The binder covered a broad surface of bacterial 6-carboxy-5,6,7,8-tetrahydropterin synthase, reaching from a group of strands and loops across to neighboring helices. Charged side chains lay among the hydrophobic ones there, and some of the target's backbone was open to hydrogen bonding.

The target's sequence was: MAAYRVVVEKDYLVFAAGHFITYGDQCEGLHGHNYRARVEVEGELDENSYVFDFVTLKRIMRRLVDEIDHKMLLPLDNPFLELREANGEVEVRYRDRRYVFPRDDVVLLPIPNTTAEMLATYLAGRLKAELAQHGKGNLTALAVEVEESFGQSAWYREPLKP

The starting binder, which served as the first reference, was: GLDVIKMLRELHKYVKEKAPELGAFAITLEEDGKNSILIKIGPFPKKFAERLKELAEEFLEEKYGKYAYRVEAKYNEKKDGYQVLIFIDKEPKN

Structure prediction before any mutation:
């Protein structure tokens, strides 16, 4: 099984975002990171001897990162956070702790927690949908890395062929 | 009135059950006039957006039919992709 891998890691694939994580019986205080995304796509060569066009891959990733850049990331599926939208605001409660954000500052993500692992999983799911539209059956895997600080990152990897 | 977050959780569950291949999406919220909200989902490739629009319409008719709503799948040039737009009133039609 011959496989080639193309990699995109660019300084502009950064999203500055606020978040907090629930864990155990606690919730982190509000904070943020300058997250960095890196992507790998594996496959066989197509008729032009490419795995996937770098220009297209960079454009896709830039767009996905830009959607969550400069936002407060909230996990829609978190069972411990109470989320409420009203009066142009999103309110988040964890026990006796309460936060209120302008509606425009918030992105709701369909993940249970905003860990680096789940952000990588989210971006990979979006990338997978985009790659499917470029319609070439030569791709065999993808991976997304989300780095939350220097030397600390999480990878999500998924096969694209049975 | 409409509990927007609850509805969105239910919508995500419905989509995940019916079409898991659509499973990852970001949701943003905007004001749409007086007592309405605009929910933006995407962007997606065209076929994904059209499928999500169908599922959203099915979901809203089944679970939220007492509210006036409209769903569109519309290309956004700045985002280079299709967004699913849900316009929904926060008060029931009566």
């Amino acid at each position: 099984m011959a496989a080639y891998r193309v990699v995109v890691e660019k300084d502009y694939l950064v999203f500055a975002a606020g978040h907090f994580i629930t864990y155990g019986d606690q919730c982190e205080g509000l904070h943020g990171h300058n997250y960095r995304a890196r992507v790998e796509v594996e496959g066989e060569l197509d008729e032009n001897s490419y795995v996937f066009d770098f220009v297209t891959l960079k454009r896709i990733m830039r767009r996905l990162v830009d959607e969550i850049d400069h936002k407060m990331l909230l996990p829609l599926d978190n069972p411990f956070l109470e989320l409420r939208e009203a009066n142009g605001e999103v309110e988040v409660r964890y026990r006796d702790r309460r936060y209120v954000f302008p509606r425009d500052d918030v992105v709701l993500l369909p993940i249970p927690n905003t860990t680096a692992e789940m952000l990588a999983t989210y971006l990979a799911g979006r990338l997978k949908a985009e790659l499917a539209q470029h319609g070439k059956g030569n791709l065999t895997a993808l991976a997304v890395e989300v780095e939350e600080s220097f030397g600390q990152s999480a990878w999500y990897r998924e096969p694209l062929k049975p | 009135g409409l509990d927007v977050i609850k509805m969105l959780r239910e919508l995500h569950k419905y989509v995940k059950e019916k079409a898991p291949e659509l499973g990852a999406f970001a949701i943003t919220l905007e004001e749409d006039g007086k007592n309405s909200i605009l929910i933006k989902i995407g962007p997606f490739p065209k076929k994904f957006a059209e499928r999500l629009k169908e599922l959203a319409e099915e979901f809203l008719e089944e679970k939220y039919g007492k509210y006036a709503y409209r769903v569109e799948a519309k290309y956004n040039e700045k985002k280079d992709g299709y967004q699913v737009l849900i316009f929904i009133d926060k008060e029931p039609k009566n």

All structures were computed, and every effect on binding was judged from those models rather than measured. Each design was built on the reference, the best binder up to that point, and compared with it.

The first design combined L to Q at position 29 with P to L at position 43, and the predicted verdict was an impaired binder. On the binder's first strand, L29 had rested against target E85 and R103, whereas Q29 kept only R103. In a loop, L43 added contact with target R63 and a backbone hydrogen bond to E67, but binder A24 left target G125 and R126. Neither replacement could be blamed individually.

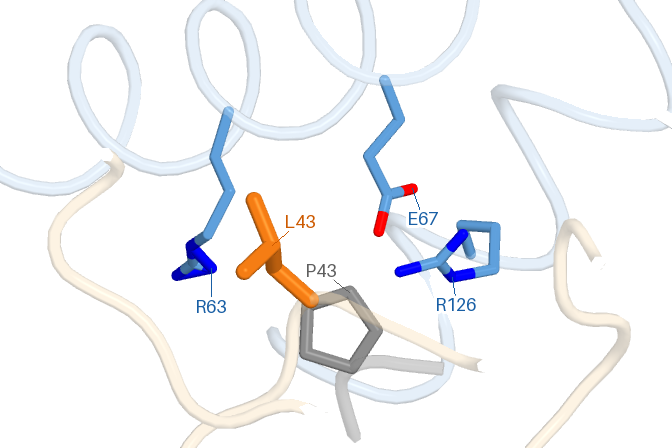
P to L at position 43 beside target R63, E67 and R126, with the old side chain gray, the new one orange and target residues blue, as in all close-ups. Throughout, dashed lines are the polar contacts of just the one model drawn; a bond that most other predictions lack is treated as absent in the text.

With A to E at position 24 and K to N at position 90, affinity declined in silico relative to the reference. Both sites lay in binder loops. E24 stayed against target R126 and exchanged G125 for Y122, forming no salt bridge despite the nearby arginine. N90 gave up the lysine's salt bridge to target E85 and found no lasting partner. Binder I27 also lost its packing against target L108.

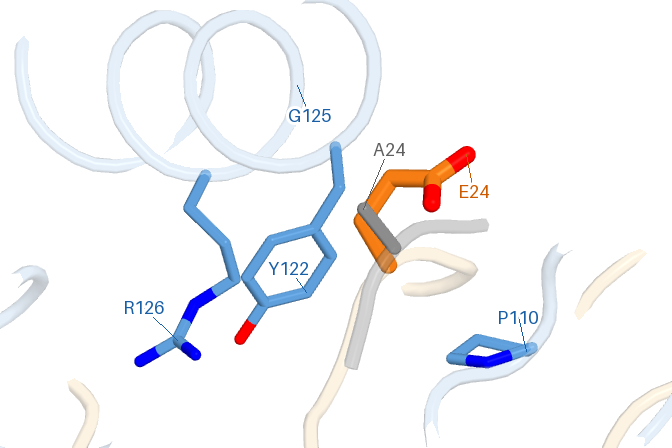
A to E at position 24, with target P110, Y122, G125 and R126.

Carrying H to N at position 12 and A to F at position 26, the next design was probably a weaker binder than the reference. In the first helix, N12 kept the hydrogen bond to target D77 but no longer lay against P110. The new ring at loop position 26 reached target E67 and V107, while neighboring binder I27 lost both its packing and its backbone hydrogen bond with target L108. The ring may have pushed the two backbones apart.

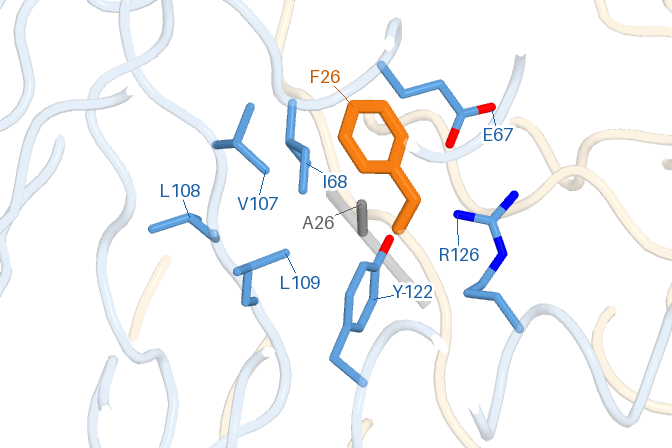
A to F at position 26, with target E67, V107, L108, Y122 and R126.

As a result of K to P at position 90 alone, predicted affinity was lost. Proline removed the salt bridge to target E85, and binder I37 slipped off that residue too. The lysine had sat close to the like charge of target R103, but relieving this did not compensate, which suggested that contact with E85 was worth keeping.

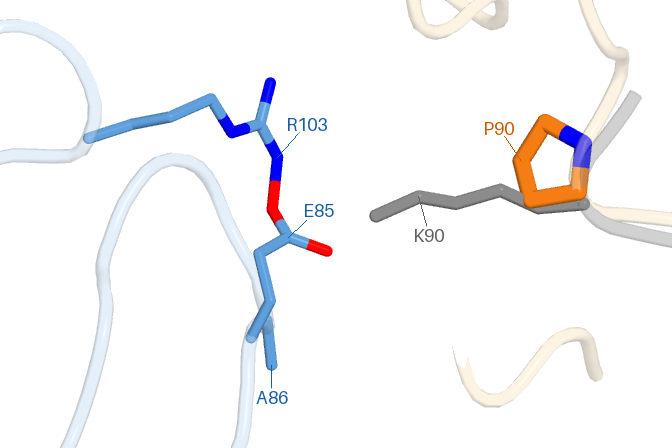
K to P at position 90, with target E85, A86 and R103.

For R to N at position 9 together with K to H at position 90, the computed verdict was an impaired binder. From the first helix, R9 had hydrogen-bonded to the backbone of target L76 and L81. The shorter asparagine still lay against L76 but made neither bond, and H90 only grazed target E85. Either loss could have contributed.

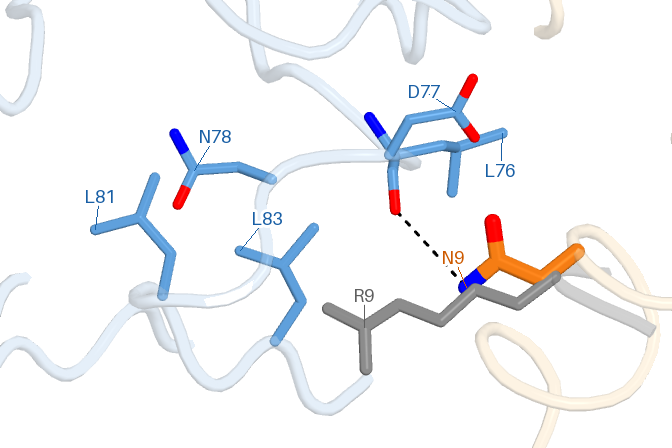
R to N at position 9, with target L76, D77, N78, L81 and L83.

In silico, I to L at position 5 lowered affinity relative to the reference. Both residues sat against target L83, R84 and E85, so the direct contacts did not explain it. Elsewhere, binder L29 gained target L108, while binder L8 lost L76 and A24 lost G125 and R126. The different branching of leucine may have shifted how the first helix sat.

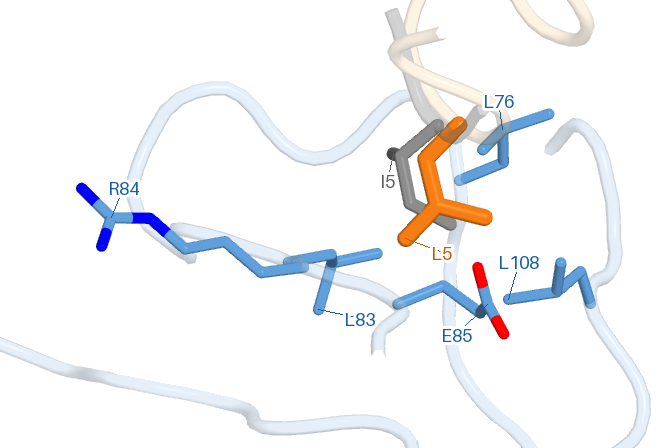
I to L at position 5, with target L76, L83, R84, E85 and L108.

With L to P at position 8 and H to Y at position 12, the binder was expected to be weaker than the reference. P8 gave up the leucine's contact with target L76, and proline also tends to distort a helix because it cannot donate a backbone hydrogen bond. Y12 remained against target P110 but dropped the hydrogen bond to D77.

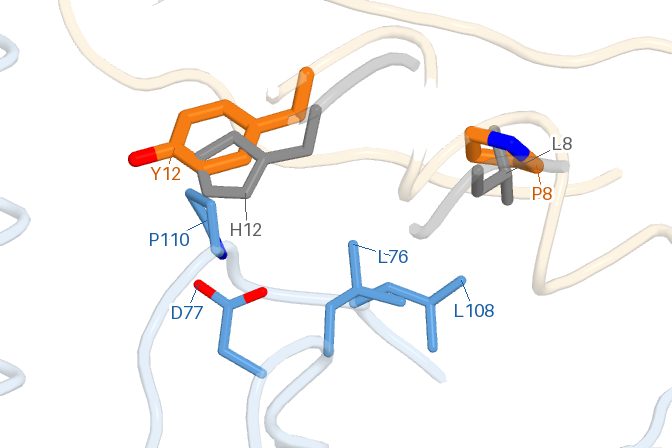
L to P at position 8 and H to Y at position 12, with target L76, D77, L108 and P110.

Through K to A at position 47 and F to N at position 48, predicted affinity was gained. In the binder's second helix, position 47 only brushed target Q133 with either side chain. F48 had leaned on target A129, whereas N48 hydrogen-bonded to Q133. An amide plausibly suited this polar part of the target helix, although the replacements were not tested separately. Binder A24 lost G125 and R126 here too, so that loss was not always decisive. This design became the reference.

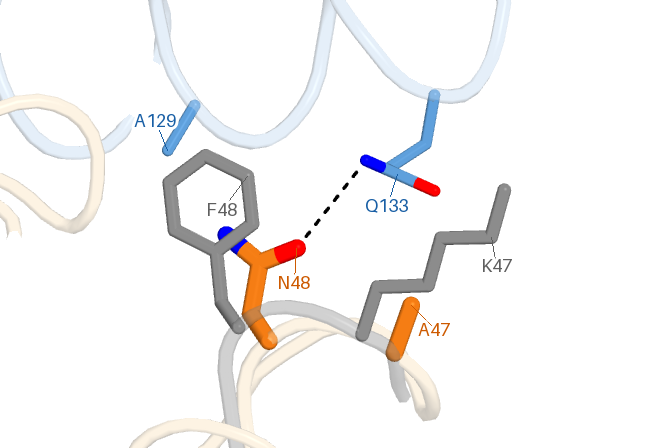
K to A at position 47 and F to N at position 48, with target A129 and Q133.

The design with F to H at position 25 and E to N at position 31 was judged an impaired binder in the prediction. Either ring at loop position 25 made only glancing contact with the target, and N31, on the first strand, gained a hydrogen bond to target R103. These contacts did not account for the decline. F25 may have been supporting the binder's own fold.

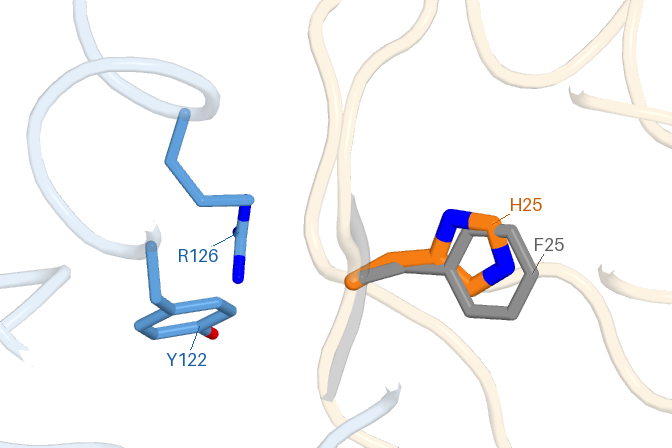
F to H at position 25, with target Y122 and R126.

After R to H at position 9 and F to V at position 25, modelled affinity fell far below that of the reference. H9 kept contact with target L76 and bonded to D77, but lost the arginine's hydrogen bond to the L76 backbone. V25 remained marginal to the interface, and binder D80 lost a backbone hydrogen bond to target R63. Both shorter residues tried at position 9 had missed the target backbone, hinting that arginine's reach mattered, though neither was tested alone.

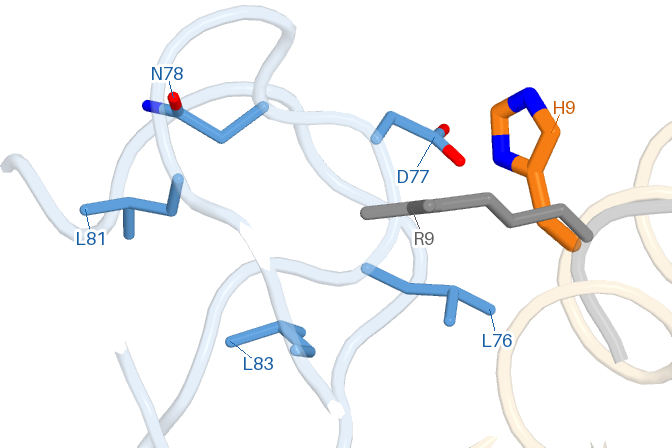
R to H at position 9, with target L76, D77, N78, L81 and L83.

Carrying I to A at position 27, the binder was probably stronger than the reference. Alanine gave up side-chain packing against target L108 but preserved the backbone-to-backbone hydrogen bond with it. Binder I5 and L29 now reached L108 and I37 reached target R103, although L8 left L76. A smaller side chain on this strand apparently let its neighbors settle closer. The replacement was carried into the new reference.

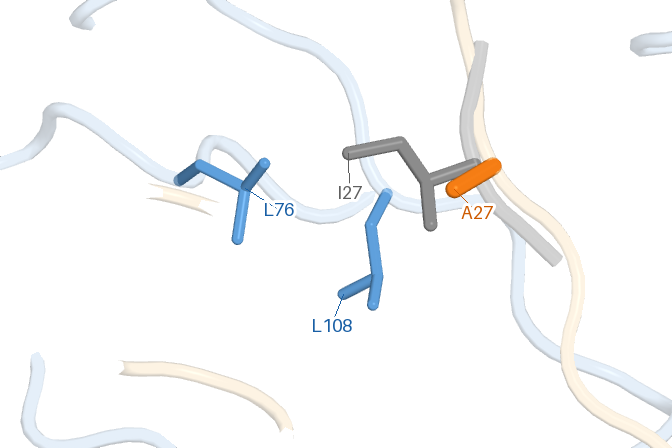
I to A at position 27, with target L76 and L108.

As a result of E to K at position 31, predicted affinity was neither gained nor lost to any clear degree. Both side chains only skimmed target R103, which probably explained why reversing the charge mattered so little. The reference kept E31.

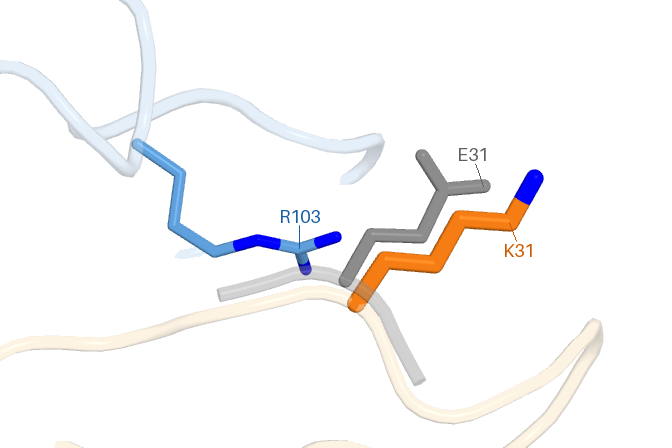
E to K at position 31, with target R103.

For G to A at position 23 with K to R at position 79, the computed verdict was an improved binder. Neither loop residue made much direct contact: A23 brushed target P110, and R79 brushed R63 and E67. Nearby, binder A24 returned to target G125 and R126, and A26 traded a backbone hydrogen bond for packing against Y122. Alanine may have steadied a loop that glycine left flexible, but the contacts gave no clear cause. Both replacements entered the reference.

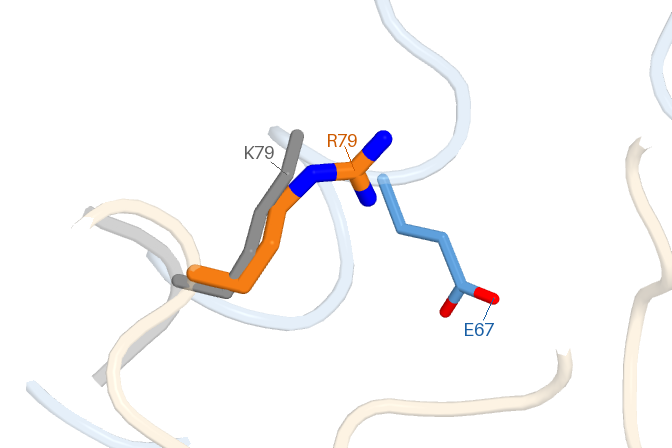
K to R at position 79, with target E67.

In silico, N to Q at position 48 with D to E at position 80 reduced affinity relative to the reference. Each lengthened a side chain by one carbon. Q48 left target Q133 for A129, bonding to its backbone. On the fourth strand, E80 formed salt bridges with both target R59 and R63, but lost the packing against R59 and the backbone hydrogen bond to R63 that D80 had made. The shorter pair seemed to fit better, despite the added salt bridge.

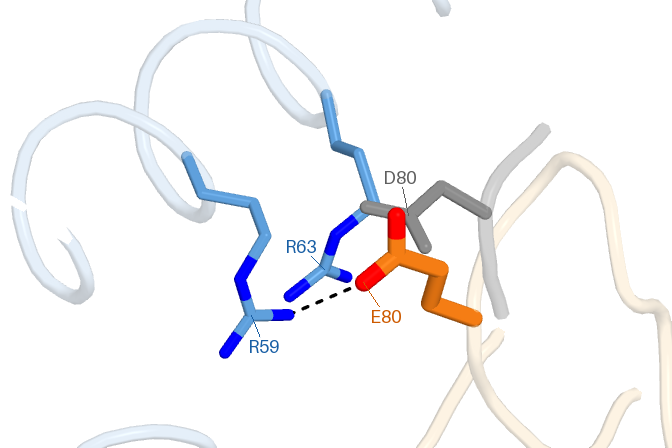
D to E at position 80, with target R59 and R63.

Bearing A to R at position 24 and L to F at position 29, the binder was predicted to be much weaker than the reference. R24 touched target Y122 and G125 but left R126, whose charge it shared. F29 kept the leucine's partners and added target V90, yet binder I5 lost L108, and binder I37 and K90 both lost E85. The bulkier ring may have crowded its neighbors off the target, though the arginine could also have been responsible.

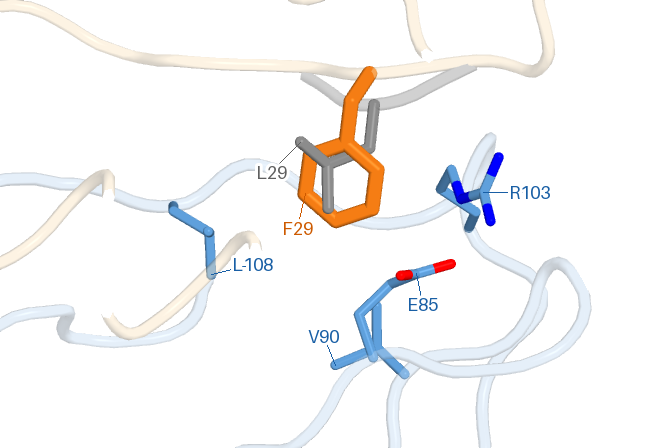
L to F at position 29, with target E85, V90, R103 and L108.

With P to Y at position 45 and K to Y at position 90, predicted affinity was gained. Loop residue P45 had touched only target E130 and Q133. Y45 also lay against I60, R63 and H134, hydrogen-bonding to H134 and, through a backbone bond, to E130. Y90 exchanged the salt bridge for packing and a hydrogen bond with target E85, and bonded to R103, where lysine had faced a like charge. A broad ring with an uncharged hydroxyl plausibly suited both mixed patches, but the credit could not be divided. Both tyrosines were kept.

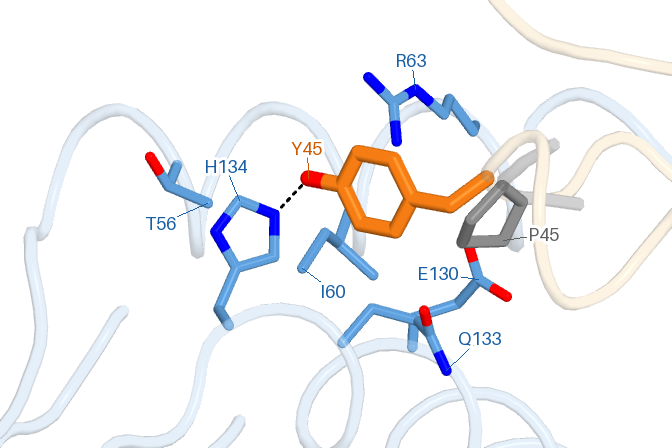
P to Y at position 45, with target I60, R63, E130, Q133 and H134.

That design was the best overall, with a confidently modelled interface and predicted binding far better than at the start. It carried A23, A27, Y45, A47, N48, R79 and Y90, and its sequence was: GLDVIKMLRELHKYVKEKAPELAAFAATLEEDGKNSILIKIGPFYKANAERLKELAEEFLEEKYGKYAYRVEAKYNEKRDGYQVLIFIDYEPKN

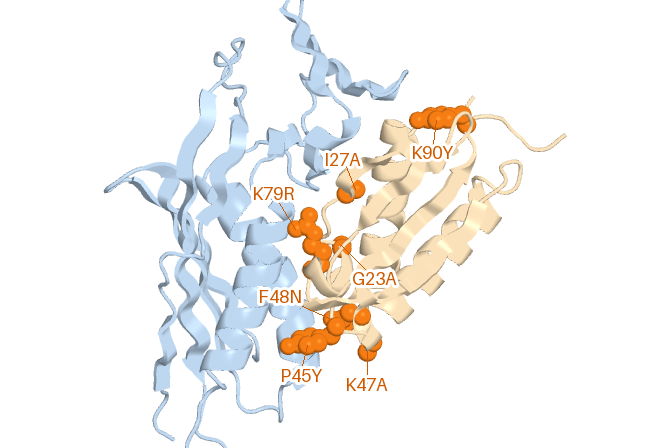
The whole final complex, with the target pale blue, the binder pale orange and side chains that differ from the start as orange spheres.

Along the target's strands and loops, the predictions favored isoleucine at binder position 5 against L83, R84 and L108, and a small residue at 27 that kept the backbone bond to L108. The best design also held arginine at 9 for the L76 backbone, histidine at 12 against P110, leucine at 29 against R103 and L108, and tyrosine at 90 bonding to both E85 and R103.

Against the target's helices, the predictions favored designs with tyrosine at binder position 45 spanning I60 to H134, asparagine at 48 for Q133, aspartate at 80 for R59 and R63, and alanines at 24 and 26 beside G125 and Y122. They disfavored residues at 90 that abandoned E85 and, on the less certain evidence of paired replacements, proline in the first helix, shorter residues at 9, charge at 24, loss of F25, and added bulk at 26 or 29.